# Side-chain replacements in a minibinder against ComGF

A phenylalanine on a helix lies at the centre of the site considered here on ComGF, the competence type IV pilus minor pilin of Staphylococcus simulans. Charged residues share its helix, and neighbouring strands contribute aliphatic side chains. The binder is a helical protein of 65 residues. Every structure and binding outcome below comes from prediction, and nothing has been measured.

Target sequence: PLFKSVKTVNKHMDDASLCHYEFFAQDISREIKHIPIDKINVSNRRITLQEDSKQTAYIFSNRKIYKNINSRGNITLIQDISDFKVTKIDDKYLKVEMTLIENEEKYYKVLYL

Starting binder sequence: SKYRKAAKFWYERLFELLEIEGKSEEIKKIKALYDRYLEKIANDKKKFLEFKKELMDVRMEALEQ

The predicted pose of the binder on its target:
């Protein structure tokens, strides 16, 4: 089947800014991949993954998402975030919603994990 | 350039993550990549995207360990 290009103007964050979102999305997607849902704790401000002796946290604070491992590091993965909401759905997967700000414009992103 | 800034951001963040995880060989790899690409990236989007892909490949290998 022939794939037609969509005419939707993809007014997107420029490539350099988008890469920060990609870095976050890729990191959490890989960290969570093999963790049972009952080892994932969720709030609107924090996602905590428990894997044996390793605890990984993604924390939304001060318009940024920080990552730490066993409470060390607090590494900023992405910034300029105005909203962050995490929902655990049916004890099966996560829906992560976030709003990114670039040049005073809002970009809504959804990630299913 | 904005691409050089983005490359620096990715490199520094990945370096910190690998440090915390004790991934010294992967740190060596991304240092070599950064040194190789730093001057090439300046206003060259294609070189930035190549660099990003190379870094992410190292990240994926580290996560699989």
């Amino acid at each position: 089947p022939l794939f037609k290009s969509v005419k939707t103007v993809n007014k997107h964050m420029d490539d350099a800014s988008l890469c920060h979102y990609e870095f976050f999305a890729q990191d959490i997607s890989r960290e969570i991949k093999h963790i049972p849902i009952d080892k994932i704790n969720v709030s609107n401000r924090r996602i905590t993954l428990q894997e044996d002796s390793k605890q990984t946290a993604y924390i939304f604070s001060n318009r940024k998402i920080y990552k730490n491992i066993n409470s060390r590091g607090n590494i900023t993965l992405i910034q300029d975030i105005s909203d962050f909401k995490v929902t655990k759905i049916d004890d099966k997967y996560l829906k992560v919603e976030m709003t990114l700000i670039e040049n005073e414009e809002k970009y809504y992103k959804v990630l299913y994990l | 350039s904005k691409y050089r800034k983005a490359a620096k951001f990715w490199y520094e963040r990945l370096f910190e993550l690998l440090e915390i995880e004790g991934k010294s060989e992967e740190i060596k790899k991304i240092k070599a990549l950064y040194d190789r690409y730093l001057e090439k990236i300046a206003n060259d989007k294609k070189k930035f995207l190549e660099f990003k892909k190379e870094l992410m490949d190292v990240r994926m290998e580290a996560l699989e360990q």

In the starting model, binder helix 1 lies across target F23 and reaches the strand residues I69 and I75. Binder helix 3 follows the target's more polar E22, Q26, D27, R30 and E31. Each step modifies the incumbent, the best design so far, and is compared with it.

## Step 1: F9V/I20S

Both replacements are in binder helix 1, where F9 rests against target H20 and I20 meets target I69, R72 and I75. The variant scores below the incumbent and is set aside. It has no reliably predicted pose. Both side chains shrink, so lost nonpolar contact is a plausible cause, but their effects cannot be separated.

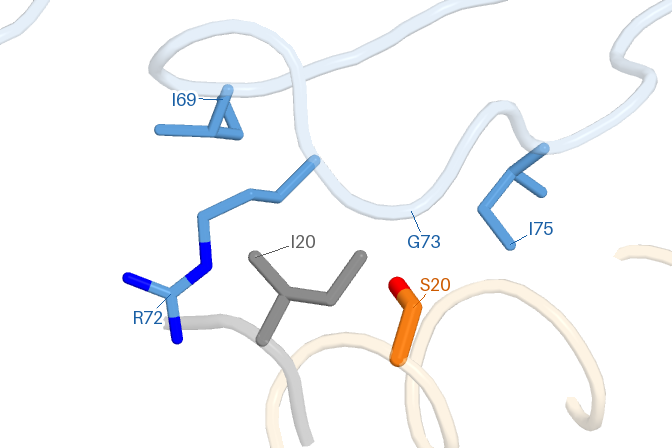
Binder replacement I20S, with the old side chain in gray, the new one in orange and target I69, R72, G73 and I75 in blue. Each close-up shows one of several predicted models, with close polar atoms joined by dashes; the description keeps to bonds found in a majority of the models.

## Step 2: E16D

Binder E16, in helix 1, lies against target I75. Shortening it to aspartate leaves predicted affinity essentially unchanged, and the incumbent stays. D16 still reaches I75, and binder R13 gains a hydrogen bond to the backbone of target T76. The length of the acid appears to matter little here.

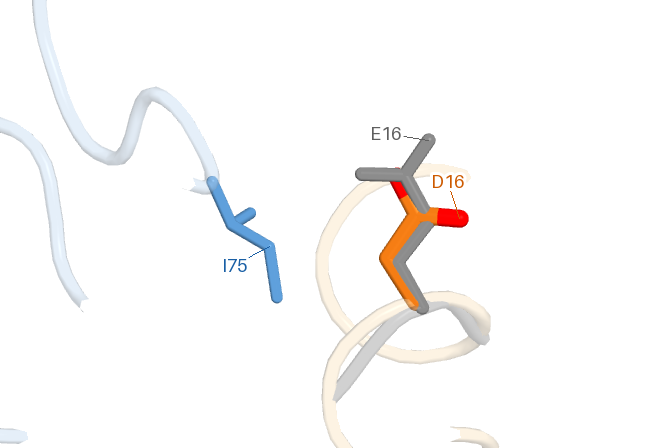
Binder replacement E16D beside target I75.

## Step 3: L14D/K45P

Binder L14, in helix 1, contacts target F23, while K45, in helix 3, forms a salt bridge with target D15. The variant scores about level with the incumbent and is not adopted. D14 only grazes F23, P45 has no persistent partner, and binder A6 gains contact with target C19. Such drastic replacements might be expected to harm a helix, so the tolerance suggests that neither original contact is essential.

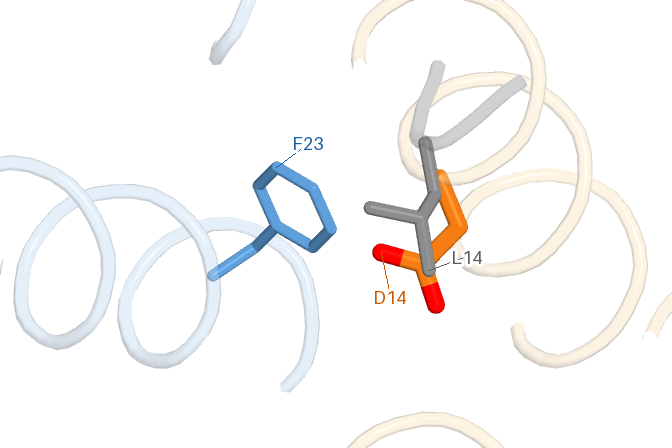
Binder replacement L14D beside target F23.

## Step 4: F9E/F48P

Binder F9 touches target H20, and F48, in helix 3, touches target C19. With both replaced, predicted affinity falls sharply, and the incumbent stands. The variant cannot be placed on the target with confidence. Removing the aromatic rings probably costs packing, and proline may distort helix 3, although neither replacement is tested alone.

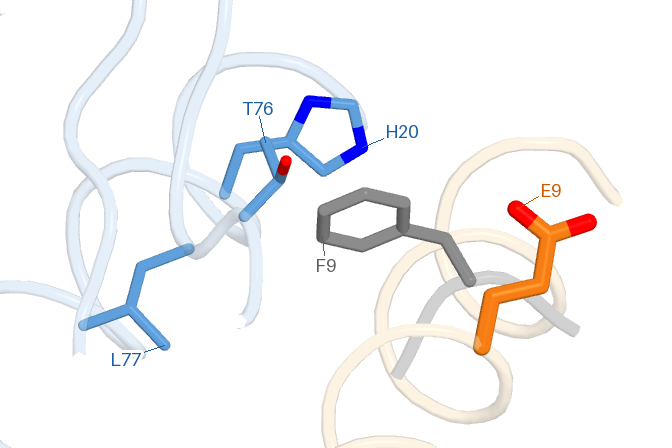
Binder replacement F9E with target H20, T76 and L77.

## Step 5: L49E

Binder L49 sits in helix 3 and makes no lasting contact with the target. The glutamate variant is superior by the score and becomes the incumbent. E49 lies near target E22, a pairing of like charges that does not explain the gain. Elsewhere, binder A6 and F9 pick up target C19, and binder W10 picks up target Q26, so the benefit may come indirectly from a change in how helix 1 sits.

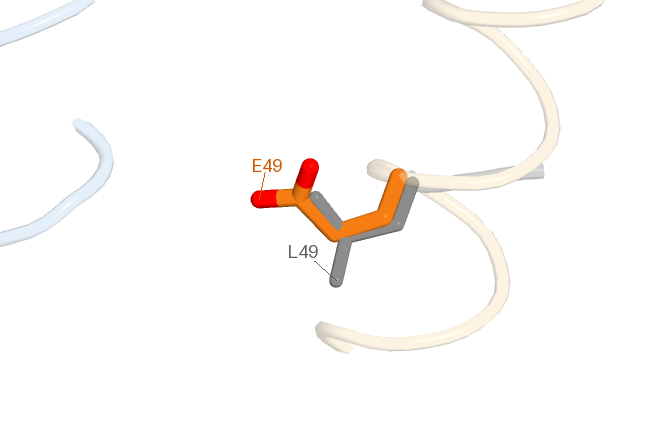
Binder replacement L49E, with the old binder superimposed on the new pose and no target residue near enough to draw.

## Step 6: M60Q

In the incumbent, M60 of binder helix 3 leans on target R30. Predicted affinity rises markedly with glutamine, and M60Q is carried forward alongside L49E. Q60 forms a hydrogen bond to R30, while binder F9 loses its contact with target C19. An amide oxygen is a good acceptor for an arginine's guanidinium group, so glutamine plausibly suits this polar part of the site better than methionine.

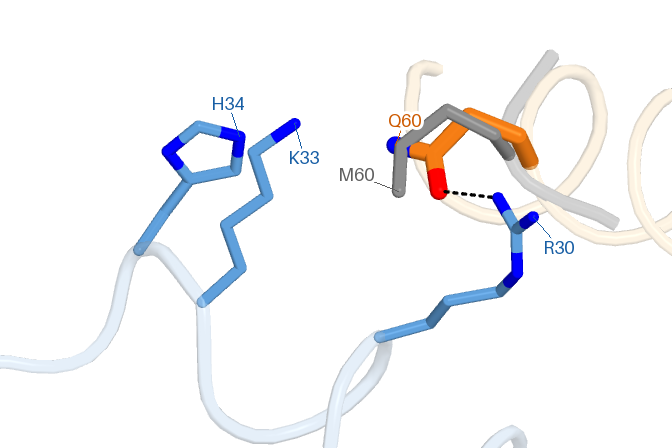
Binder replacement M60Q with target R30, K33 and H34.

## Step 7: K52R

Binder K52, in helix 3, forms a salt bridge with target E22. The arginine variant scores far below the incumbent, so lysine is kept. R52 makes the same salt bridge, and the backbone of binder M56 gains a hydrogen bond to target R30. These contacts do not account for the loss, but preserving the charge is evidently not enough.

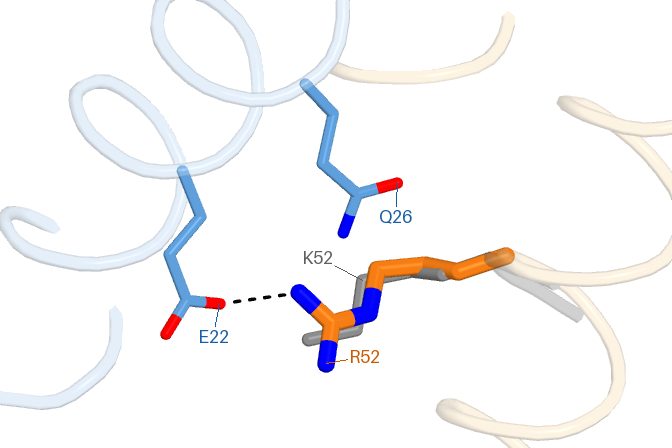
Binder replacement K52R with target E22 and Q26.

## Step 8: F9P/L17R

Binder F9 now contacts target H20 and F23, and L17, further along helix 1, sits among target F23, K67 and I75. The variant is expected to be a much weaker binder and is discarded. No dependable pose emerges. Proline may disrupt helix 1, and arginine would bring a positive charge into a largely nonpolar patch beside target K67. Either or both could be responsible.

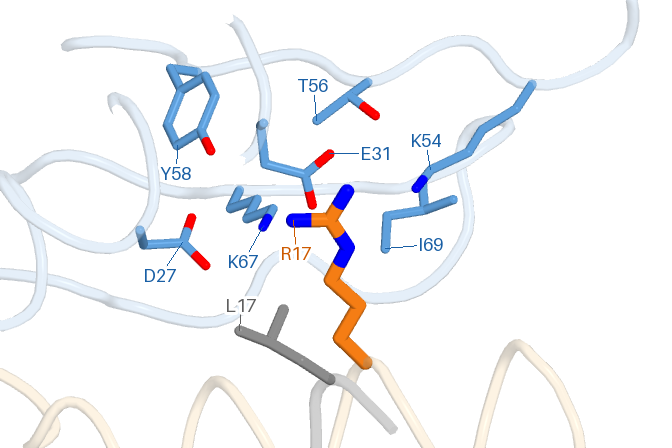
Binder replacement L17R, with the variant superimposed on the earlier design's pose, near target D27, E31, K54, T56, Y58, K67 and I69.

## Step 9: F9N/E21Q

Binder F9 lies against target H20 and F23. Binder E21, also in helix 1, touches target I69 and forms a salt bridge with K54, close to the target's like-charged E31. Predicted affinity is far lower for this pair of replacements, and the incumbent remains.

N9 stays against H20 and hydrogen-bonds to it, but no longer reaches F23. Q21 keeps I69, shedding both the repulsion and the salt bridge. Binder I20 also loses target R72, while binder R59 gains contacts with target D27. The missing ring, the missing salt bridge or both probably outweigh the new polar contacts.

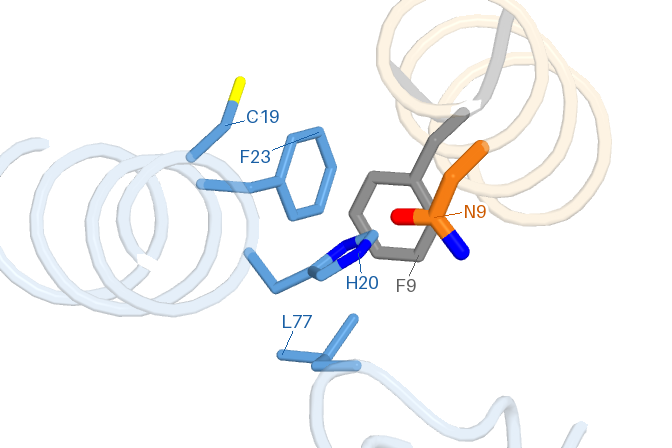
Binder replacement F9N with target C19, H20, F23 and L77.

## Step 10: I20M

Binder I20 fits against the target's strand residues I69 and I75 and its loop residues R72 and G73. Methionine is inferior by the score and is not retained. M20 keeps the isoleucine contacts but loses the loop. A compact, branched hydrophobic side chain seems to fill this corner better than a long, flexible one.

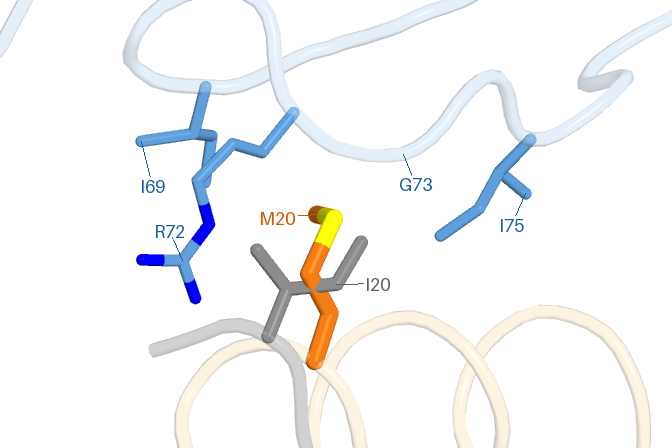
Binder replacement I20M with target I69, R72, G73 and I75.

## Step 11: R13L

Binder R13, in helix 1, lies along target F23 and hydrogen-bonds to the backbone of target T76. With leucine, predicted affinity rises, and this variant becomes the incumbent. L13 gives up the hydrogen bond but contacts both F23 and target L77. Binder F9 trades target F23 for C19, and binder L63 gains target E31. The surface around F23 and L77 is nonpolar, and covering it with an aliphatic side chain is probably worth more than the hydrogen bond.

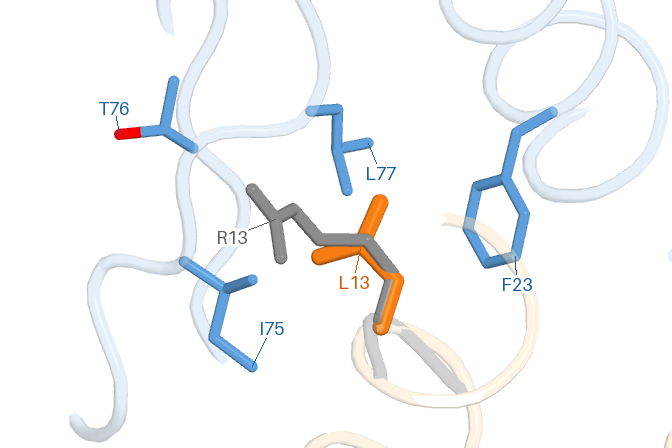
Binder replacement R13L with target F23, I75, T76 and L77.

## Step 12: W10I

Binder W10, in helix 1, rests on target E22 and F23 and donates a hydrogen bond to the backbone of target C19. The isoleucine variant is far inferior by the score, and tryptophan stays. The prediction yields no trustworthy arrangement of the complex. Isoleucine has neither the broad ring nor its NH donor, which suggests that W10 anchors the binder through one or both.

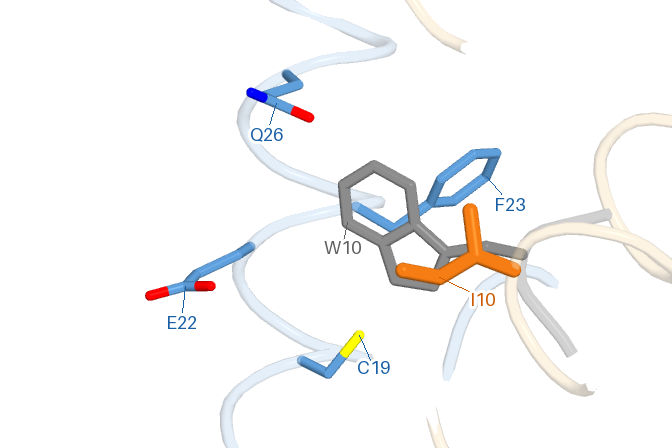
Binder replacement W10I with target C19, E22, F23 and Q26.

## Step 13: L13I/E16Q

Binder L13 contacts target F23 and L77, while E16, a helical turn away, now only brushes target I75. The variant scores above the incumbent, and both replacements are carried forward. I13 contacts F23 and I75, Q16 settles against I75, and binder F9 gains F23 and L77. In helix 3, binder M56 loses target F23 and L63 loses target E31. Helix 1 appears to cover the nonpolar patch more fully, perhaps helped by removing a charge beside I75, but the credit belongs to the pair.

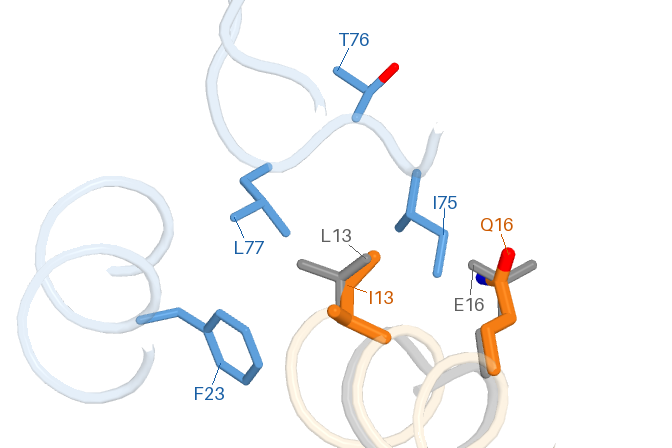
Binder replacements L13I/E16Q with target F23, I75, T76 and L77.

## Step 14: I20T

In this incumbent, binder I20 touches target I69 and R72. The threonine variant is expected to be a weaker binder and is dropped. T20 keeps both contacts and adds a backbone hydrogen bond with R72, while binder F9 loses target L77. Threonine is branched like isoleucine but smaller and more polar. Taken with I20M, this suggests that the position needs both shape and hydrophobic bulk.

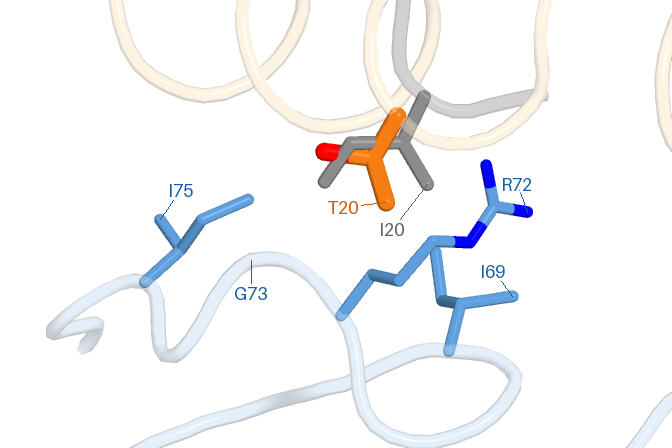
Binder replacement I20T with target I69, R72, G73 and I75.

## Step 15: I13R

Binder I13, which lies against target F23 and I75, reverts to the starting arginine. Predicted affinity falls, so isoleucine remains. R13 touches F23 and recovers the hydrogen bond to the backbone of target T76, but lacks the I75 contact. Binder F9 loses target L77, and binder M56 regains F23. As in step 11, nonpolar coverage seems more valuable here than the hydrogen bond.

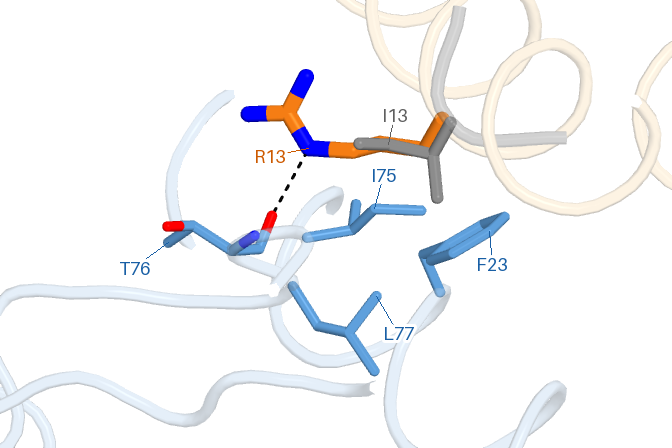
Binder replacement I13R with target F23, I75, T76 and L77.

## Step 16: L38I

Binder L38 belongs to helix 2 and has no consistent contact with the target. Predicted affinity is about the same with isoleucine, and the incumbent is kept. I38 likewise has no steady partner on the target, and a conservative change away from the interface probably alters little.

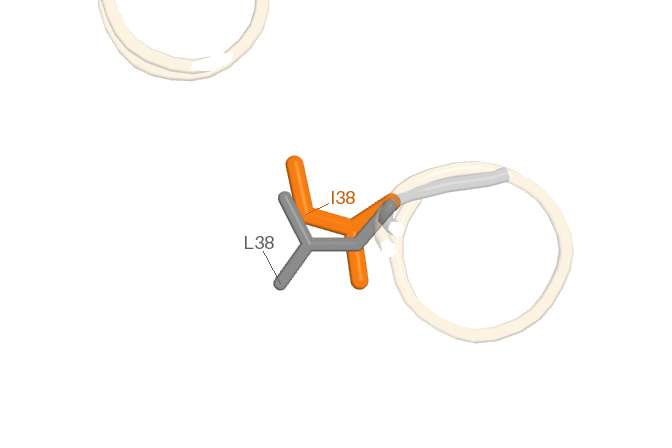
Binder replacement L38I, with no target residue near enough to draw.

## The design carrying R13I/E16Q/L49E/M60Q

The best design overall is the one from step 13. Its predicted affinity is far higher than that of the starting binder, and its interface is modelled with confidence.

Final binder sequence: SKYRKAAKFWYEILFQLLEIEGKSEEIKKIKALYDRYLEKIANDKKKFEEFKKELMDVRQEALEQ

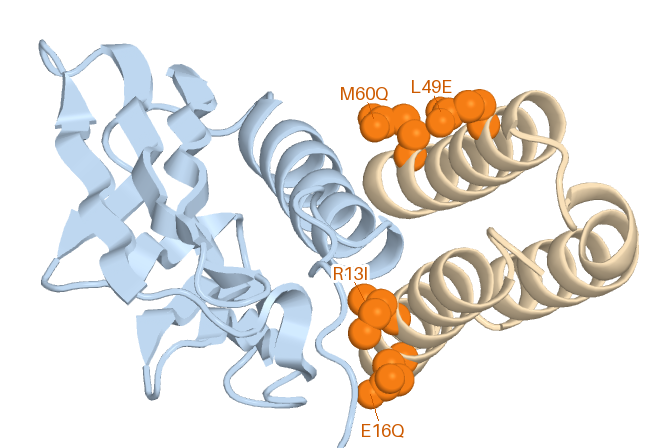
The whole final complex, with the target in pale blue, the binder in pale orange and the side chains of R13I/E16Q/L49E/M60Q as orange spheres.

## What ComGF wants from a binder

The predictions favor a hydrophobic helix face laid over target F23 and the adjoining I69, I75 and L77. On the binder, they favor tryptophan at position 10, where it reaches the backbone of target C19, and an aliphatic residue over arginine at 13. At 20, isoleucine is preferred to both methionine and threonine. Binder F9, L17 and E21 are worth keeping, although the evidence comes only from paired replacements, as does the support for Q16.

Along helix 3, the predictions favor polar partners for the target's charges: lysine rather than arginine at 52, opposite target E22, and glutamine at 60, near target R30. The Q60 hydrogen bond is not among the final model's steady contacts, so its role is uncertain. Glutamate at 49 is also favored, with no direct contact to explain it.

The changes to avoid, by these predictions, are those that strip aromatic rings from helix 1 or trade its nonpolar packing for a hydrogen bond. Even a replacement that keeps charge or hydrophobicity, such as K52R or I20M, can lower predicted affinity at this site.